Target, a thioredoxin family protein from Gammaproteobacteria: PGDGGRRRQGDVDDAFAEAADSGKPVLLYWGAVWCPPCNQLKAGLFKDPAFIALTSKFVPVYLDGDEEGAQAWGERFGVRGYPTLIVLDPQRNEITRVAGGNDAAELTRALTVAAGRRSAVA

Starting design, a 78-residue minibinder: PNFLKGDDFDFREAADFMEEFEDKVKKYAKKNGKVTLKEAMKMMKEFYKENGEEISDSQATGVLMILFFFEVLEEANQ

Predicted structure:
């Protein structure tokens, strides 16, 4: 009941509604507990306070690769493996994506550039 | 927040954690007319400590540089 829906799925539509209200881009992250590079990110980069600060510039959604809803969204966006991150503006236009490996520097750079493209025109 | 200590990373919890800190700094700056880096560093260390963690000066500086940078961009793009 209460918050169960938010925890069981990536609330993609809810995230875009929030993004429309805040002006922040949406960050979609596909991962899975069985995914070794995903687990490496969780143990390293995702714990870095600077990275955490960067994520606060987005409306983030975790999409669990074991969930049908997340798989359906992944198919729609052409996600071919985990981890995959896609950043979209509030109007659902794709800004960037990082697919495949767990290159922390590439991921950080991509999110930094994407967050800097936040504008009133979006 | 538990995402700082456990295996269960939560993007939303992480974002909310930093937004809470950012709001505290913004409120302080509004009340006092400004905030210095030294003051923001102290506020961050206290914020992490309230949540059961320590943060180094180097880490806190990195966080503040990111938050300040995007705040400047937002102001400039208005």
């Amino acid at each position: 009941p209460g918050d169960g829906g938010r925890r069981r799925q990536g609330d993609v539509d809810d995230a875009f509604a929030e993004a429309a209200d805040s002006g922040k881009p949406v960050l979609l992250y596909w991962g899975a507990v069985w995914c070794p590079p995903c687990n490496q990110l969780k143990a390293g980069l995702f714990k870095d306070p600077a990275f955490i600060a960067l994520t606060s510039k987005f409306v983030p959604v975790y999409l669990d690769g074991d969930e049908e809803g997340a798989q359906a969204w992944g198919e729609r966006f052409g996600v071919r493996g985990y981890p995959t991150l896609i950043v979209l503006d509030p109007q659902r236009n794709e800004i960037t994506r990082v697919a495949g490996g767990n290159d922390a520097a590439e991921l950080t750079r991509a999110l930094t550039v994407a967050a800097g493209r936040r504008s009133a025109v979006a | 927040p538990n995402f700082l200590k456990g295996d269960d990373f939560d993007f939303r919890e992480a974002a909310d954690f930093m937004e809470e800190f950012e709001d505290k700094v913004k409120k302080y700056a509004k009340k006092n007319g400004k905030v210095t880096l030294k003051e923001a560093m102290k506020m961050m260390k206290e914020f992490y400590k309230e949540n059961g963690e320590e943060i180094s000066d180097s880490q806190a500086t990195g966080v503040l540089m990111i938050l300040f940078f995007f705040e400047v961009l937002e102001e400039a793009n208005q």

The target site combines a hydrophobic patch (Tyr29, Phe46, Phe51, Ile52, Pro60) with the helix bearing Pro49 and Ala53 and the charged residues Glu18, Lys24 and Lys57. The binder meets it mainly through helices 1 and 4. All structures and binding changes here are computational predictions, not observations. Residues below belong to the binder unless marked as the target's.

## Candidate 1

What happens with Phe11 to Trp, Ala14 to Val and Met18 to Val, all in helix 1?

Result: Predicted binding is much weaker. Originally, Phe11 rests against target Tyr29 and Phe46, while Ala14 and Met18 meet target Ile52. No reliable pose emerges, so crowding by tryptophan and valine's poor helix preference are only possible explanations.

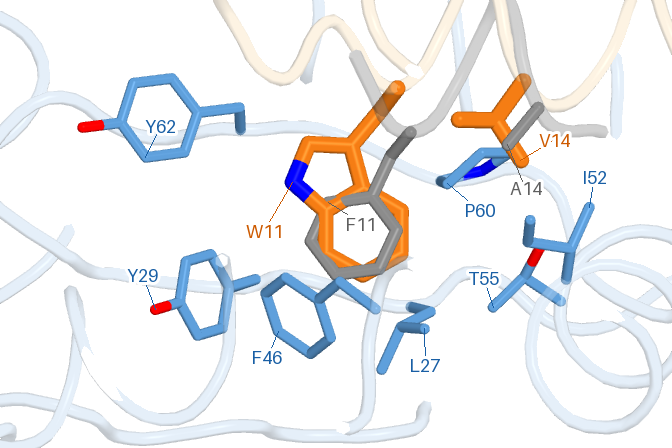
Phe11 to Trp and Ala14 to Val near target Phe46 and Ile52, with old side chains gray, new ones orange and target residues blue. Dashes in these pictures mark polar contacts in a single prediction; only those that persist from model to model count as bonds in the text.

## Candidate 2

How do Leu4 to Phe, Ala14 to Met and Ala60 to Met fare?

Result: They are expected to enhance affinity, and this becomes the working design. Ala14 reached only target Ile52, whereas Met14 also reaches target Phe46 and Phe51, plausibly filling hydrophobic space. Phe4 grazes target Lys47 and Met60 makes no lasting contact, though no mutation is tested alone.

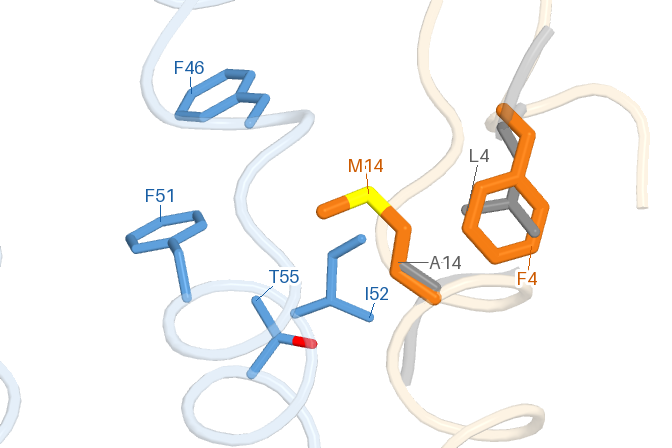
Ala14 to Met and Leu4 to Phe, with target Phe46, Phe51 and Ile52.

## Candidate 3

What about Glu19 to Pro, Leu67 to Glu and Phe70 to Ile?

Result: The calculation disfavors them. The pose shifts, position 19 loses its salt bridge to target Lys24, and both helix 4 positions lose their packing. Proline may also distort helix 1.

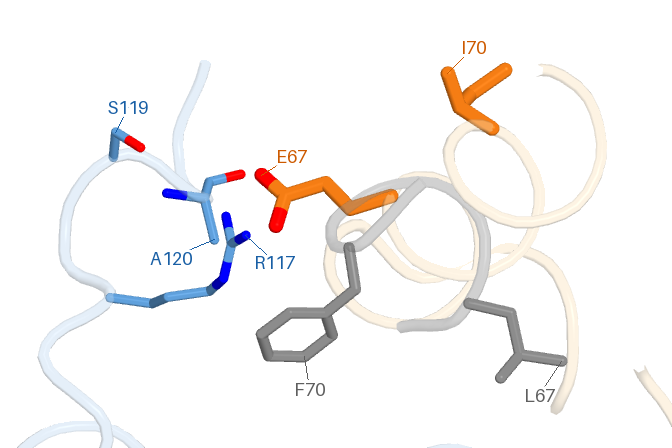
Phe70 to Ile and Leu67 to Glu near target Arg117 and Ala120, with the old binder overlaid on the new pose.

## Candidate 4

What follows from Phe3 to Tyr, Glu19 to Gln and Gln59 to Met?

Result: Expected affinity falls sharply. Loop residue 3 leaves target Ile52, and the salt bridge to target Lys24 becomes a hydrogen bond; either could matter. Position 59 stays against target Pro49.

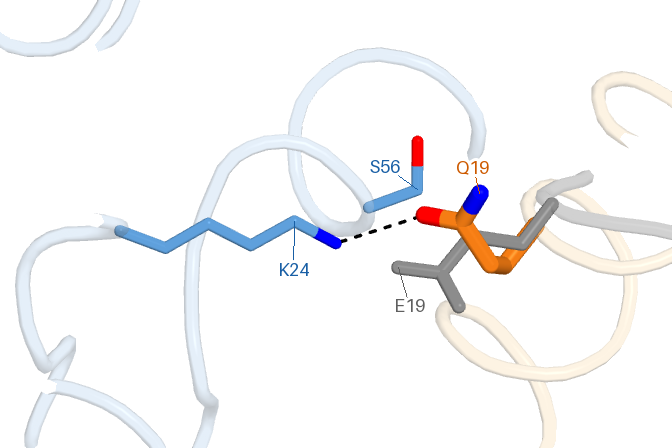
Glu19 to Gln beside target Lys24 and Ser56.

## Candidate 5

How does the design take Met14 to Ile, Gln59 to Phe and Val63 to Tyr?

Result: It is strongly disfavored by the calculation, with no dependable pose. Branched isoleucine may lack methionine's reach toward target Phe46, and aromatic rings may crowd target Pro49, where Gln59 and Val63 sat.

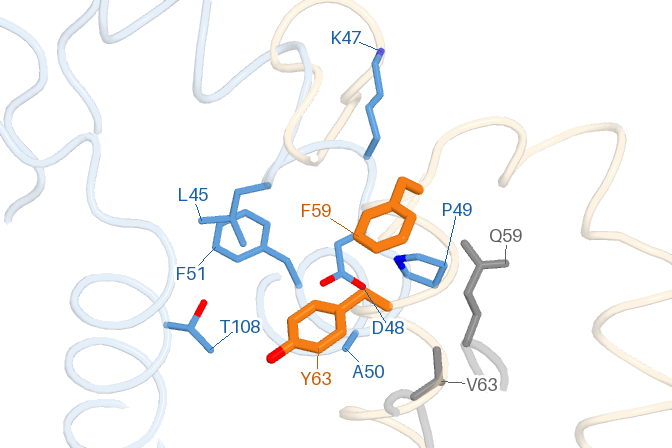
Val63 to Tyr and Gln59 to Phe near target Pro49, overlaid on the earlier pose.

## Candidate 6

What do Phe47 to His, Val63 to Pro and Phe70 to Glu do?

Result: Predicted binding is stronger, and all three enter the working design. None of the new residues holds a target contact, although Val63 and Phe70 did. The pose shifts so that Met65 meets target Pro49, Phe68 meets target Ala53, and Glu71 replaces Glu22 in pairing with target Lys57. This reseating of helix 4 may explain the gain.

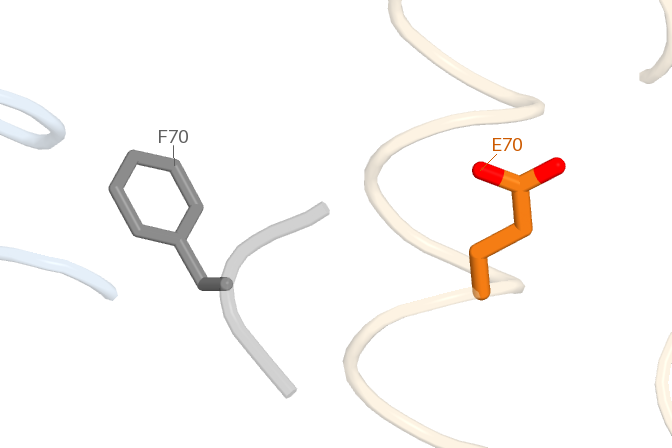
Phe70 to Glu, with the old binder overlaid on the new pose.

## Candidate 7

What about Lys38 to Glu, Lys45 to Arg and Leu73 to Val?

Result: Predicted binding is essentially unchanged, and the working design stays. These positions in helices 2 and 4 do not engage the target before or after.

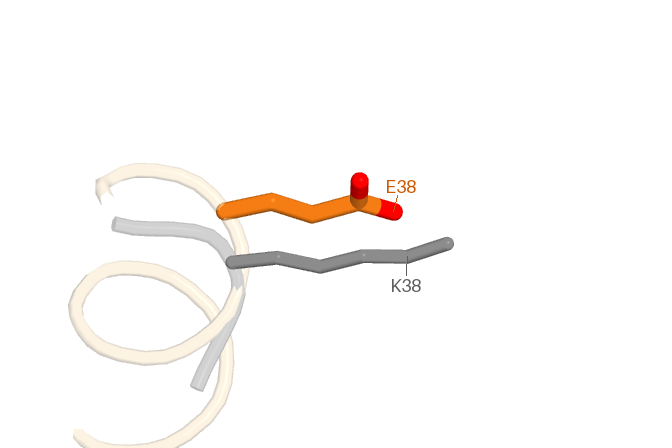
Lys38 to Glu on the binder.

## Candidate 8

How do Phe11 to Met and Lys45 to Arg fare?

Result: The pair is favored by the calculation and joins the working design. Met11 keeps the contacts with target Tyr29, Phe46 and Pro60 and adds target Leu27, while Phe4 gains a backbone hydrogen bond to target Lys47. A better fit by flexible methionine is the likelier cause, since Arg45 lies off the interface and also appeared in the neutral candidate 7.

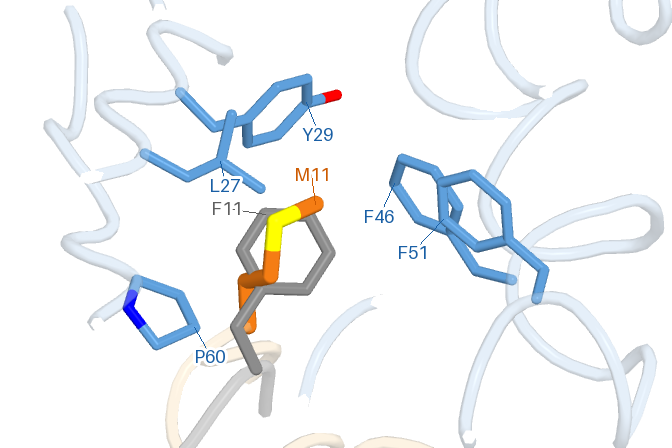
Phe11 to Met among target Leu27, Tyr29 and Phe46.

## Candidate 9

What comes of Phe17 to Trp, Glu19 to Asp and Phe68 to Ala?

Result: They are expected to reduce affinity greatly. Trp17 settles against target Ile52 and Asp19 keeps the salt bridge, but Ala68 only brushes target Ala53, and Met14 loses target Phe51. The lost hydrophobic packing may be responsible.

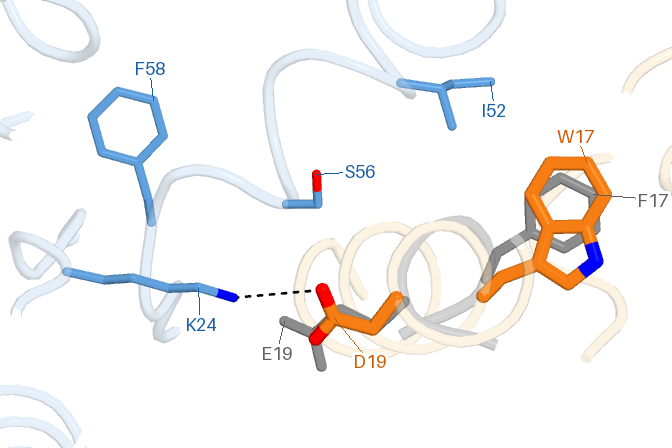
Glu19 to Asp and Phe17 to Trp near target Lys24 and Ile52.

## Candidate 10

What happens with Met14 to Lys, Met18 to His and Leu64 to Glu?

Result: Predicted binding is weaker. Position 14 loses target Phe51 and position 18 loses target Ile52. Glu64 finds hydrogen bonds to target Ser119 and Ala120, but these may not offset placing a charge on the hydrophobic patch.

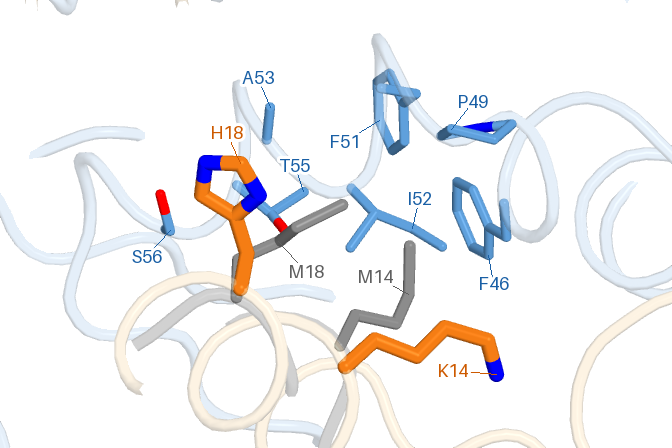
Met18 to His and Met14 to Lys near target Phe46, Ile52 and Ala53.

## Candidate 11

What about Phe9 to Leu and Leu64 to Asp?

Result: Modelled affinity drops. Loop residue 9 keeps its aromatic partners but no longer reaches target Lys42, and Asp64 hardly meets target Ala50, where leucine packed. Both probably bury less nonpolar surface.

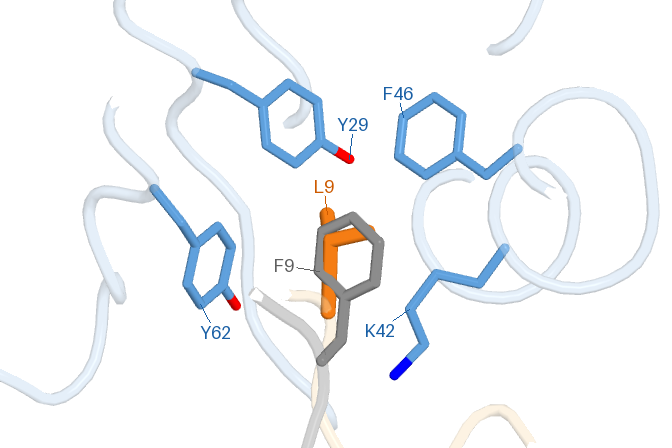
Phe9 to Leu among target Tyr29, Lys42, Phe46 and Tyr62.

## Candidate 12

How do Asp10 to Gly, Tyr48 to Ile and Glu71 to Asn fare?

Result: Predicted binding is far weaker, and the pose is uncertain. Tyr48 lay against target Pro49 and Glu71 paired with target Lys57. Neutral asparagine cannot form that salt bridge, and glycine may loosen the loop.

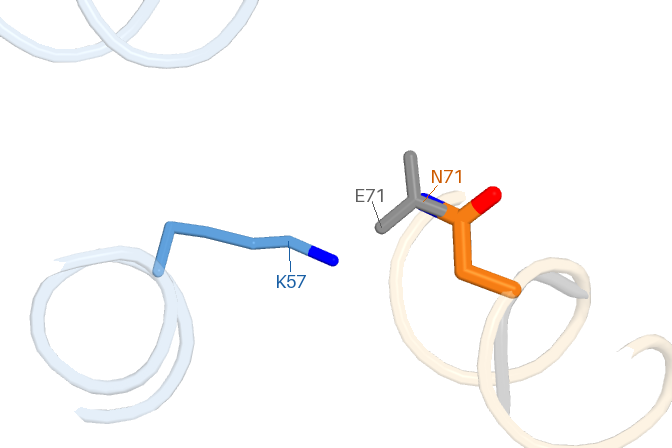
Glu71 to Asn beside target Lys57, overlaid on the earlier pose.

## Candidate 13

What do Ala15 to Ser, Gln59 to Trp and Leu64 to Thr do?

Result: The calculation strongly disfavors them. Their contacts with target Thr55, Pro49 and Ala50, respectively, all persist, so the contacts do not explain the loss.

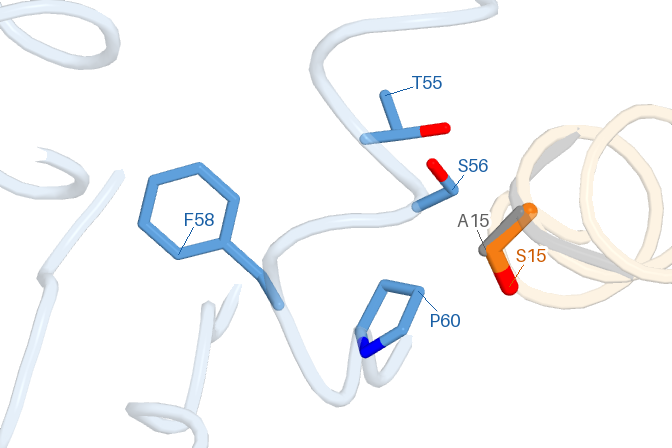
Ala15 to Ser near target Thr55 and Pro60.

## Candidate 14

What follows from Phe3 to Asp, Phe9 to Val and Asp10 to Leu in the opening loop?

Result: Expected affinity is much lower. Positions 3 and 9 let go of the target, the pose shifts, and Arg12 loses its salt bridge to target Glu18. Leu10 reaches target Lys42, apparently too little to replace the aromatic rings.

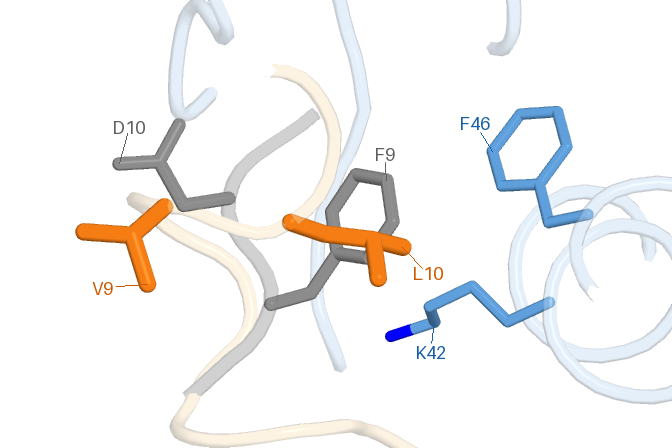
Phe9 to Val and Asp10 to Leu near target Lys42 and Phe46, with the old binder overlaid on the new pose.

## Candidate 15

What about Phe3 to Met, Phe4 to Tyr and Leu64 to Phe?

Result: Predicted binding weakens greatly. Met3 still meets target Ile52, but position 4 loses its backbone hydrogen bond to target Lys47. Phe64 trades target Ala50 for target Thr108 and Thr112, perhaps because the ring fits poorly in leucine's place.

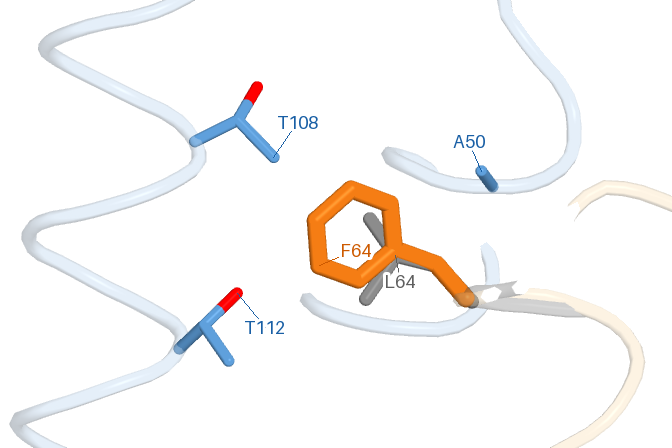
Leu64 to Phe with target Ala50, Thr108 and Thr112.

## Candidate 16

How does the design take Met14 to Val, Ala15 to Tyr and Phe68 to Trp?

Result: This set is expected to reduce affinity sharply. Tyr15 and Trp68 form new hydrogen bonds, but Val14 loses target Phe46 and Phe51, and Phe3 and Phe9 lose packing. Bulky Tyr15, which lacks alanine's backbone hydrogen bond to target Thr55, may keep helix 1 from seating closely.

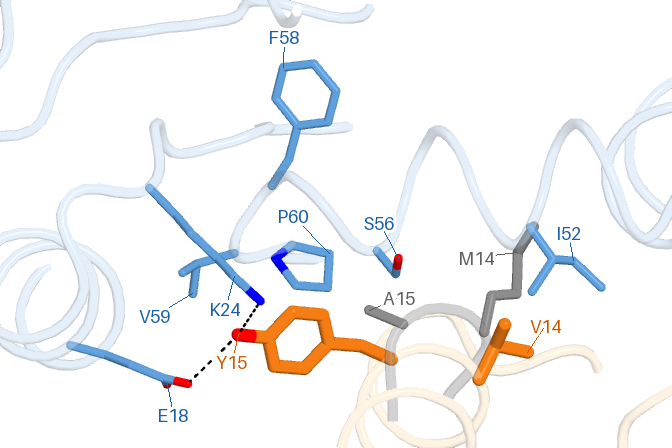
Ala15 to Tyr and Met14 to Val near target Lys24, Ile52 and Pro60.

## Candidate 17

What happens with Phe17 to Leu, Met18 to Gln and Tyr48 to Glu?

Result: They are heavily disfavored by the calculation, and no trustworthy pose results. Phe17 only grazed the target, but Met18 covered target Ile52 and Ala53, and Tyr48 met target Pro49. Polar replacements probably suit those surfaces poorly.

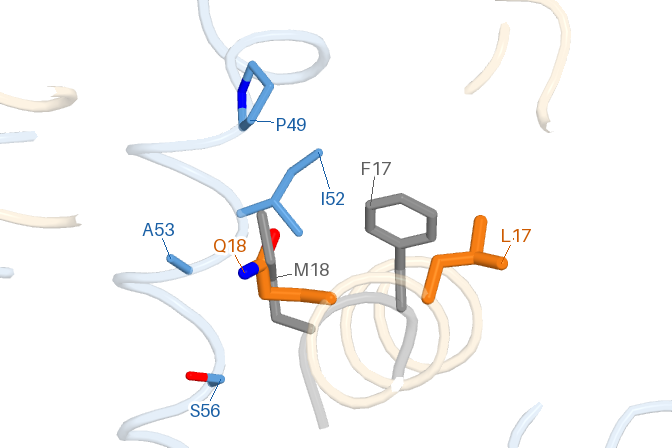
Met18 to Gln and Phe17 to Leu near target Ile52 and Ala53.

## What does this target want?

The best design is candidate 8, which also carries the mutations of candidates 2 and 6. Its predicted binding is much stronger than the starting design's, with a confidently modelled interface.

Its sequence: PNFFKGDDFDMREMADFMEEFEDKVKKYAKKNGKVTLKEAMKMMREHYKENGEEISDSQMTGPLMILFFEEVLEEANQ

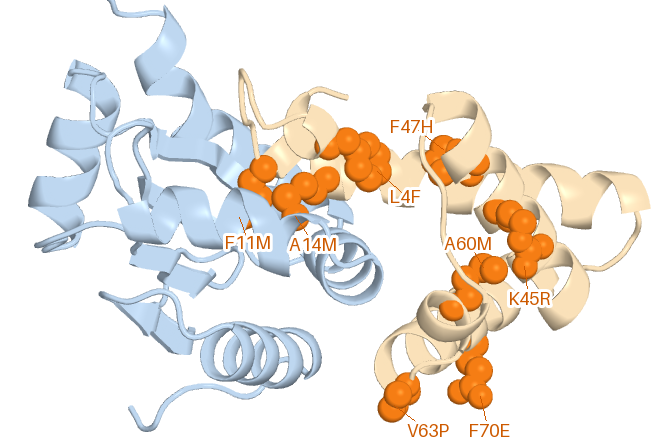
The whole final complex, with the target pale blue, the binder pale orange and side chains that differ from the start as orange spheres.

The predictions favor flexible, nonpolar methionines at binder positions 11, 14 and 18 over the target's hydrophobic patch, a small alanine at 15, and phenylalanines at 3, 4 and 9 in the adjoining loop. Tyr48, Gln59, Leu64, Met65 and Phe68 cover target Pro49, Ala50 and Ala53. Around this core, Arg12, Glu19 and Glu71 pair with target Glu18, Lys24 and Lys57, respectively.

The calculation disfavors designs with valine, isoleucine or lysine at 14, polar residues at 18 or 64, larger residues at 15 or 59, or smaller ones at 9 or 68. New hydrogen bonds do not appear to compensate for lost hydrophobic packing. Because every candidate combines mutations, these preferences for individual positions remain inferences.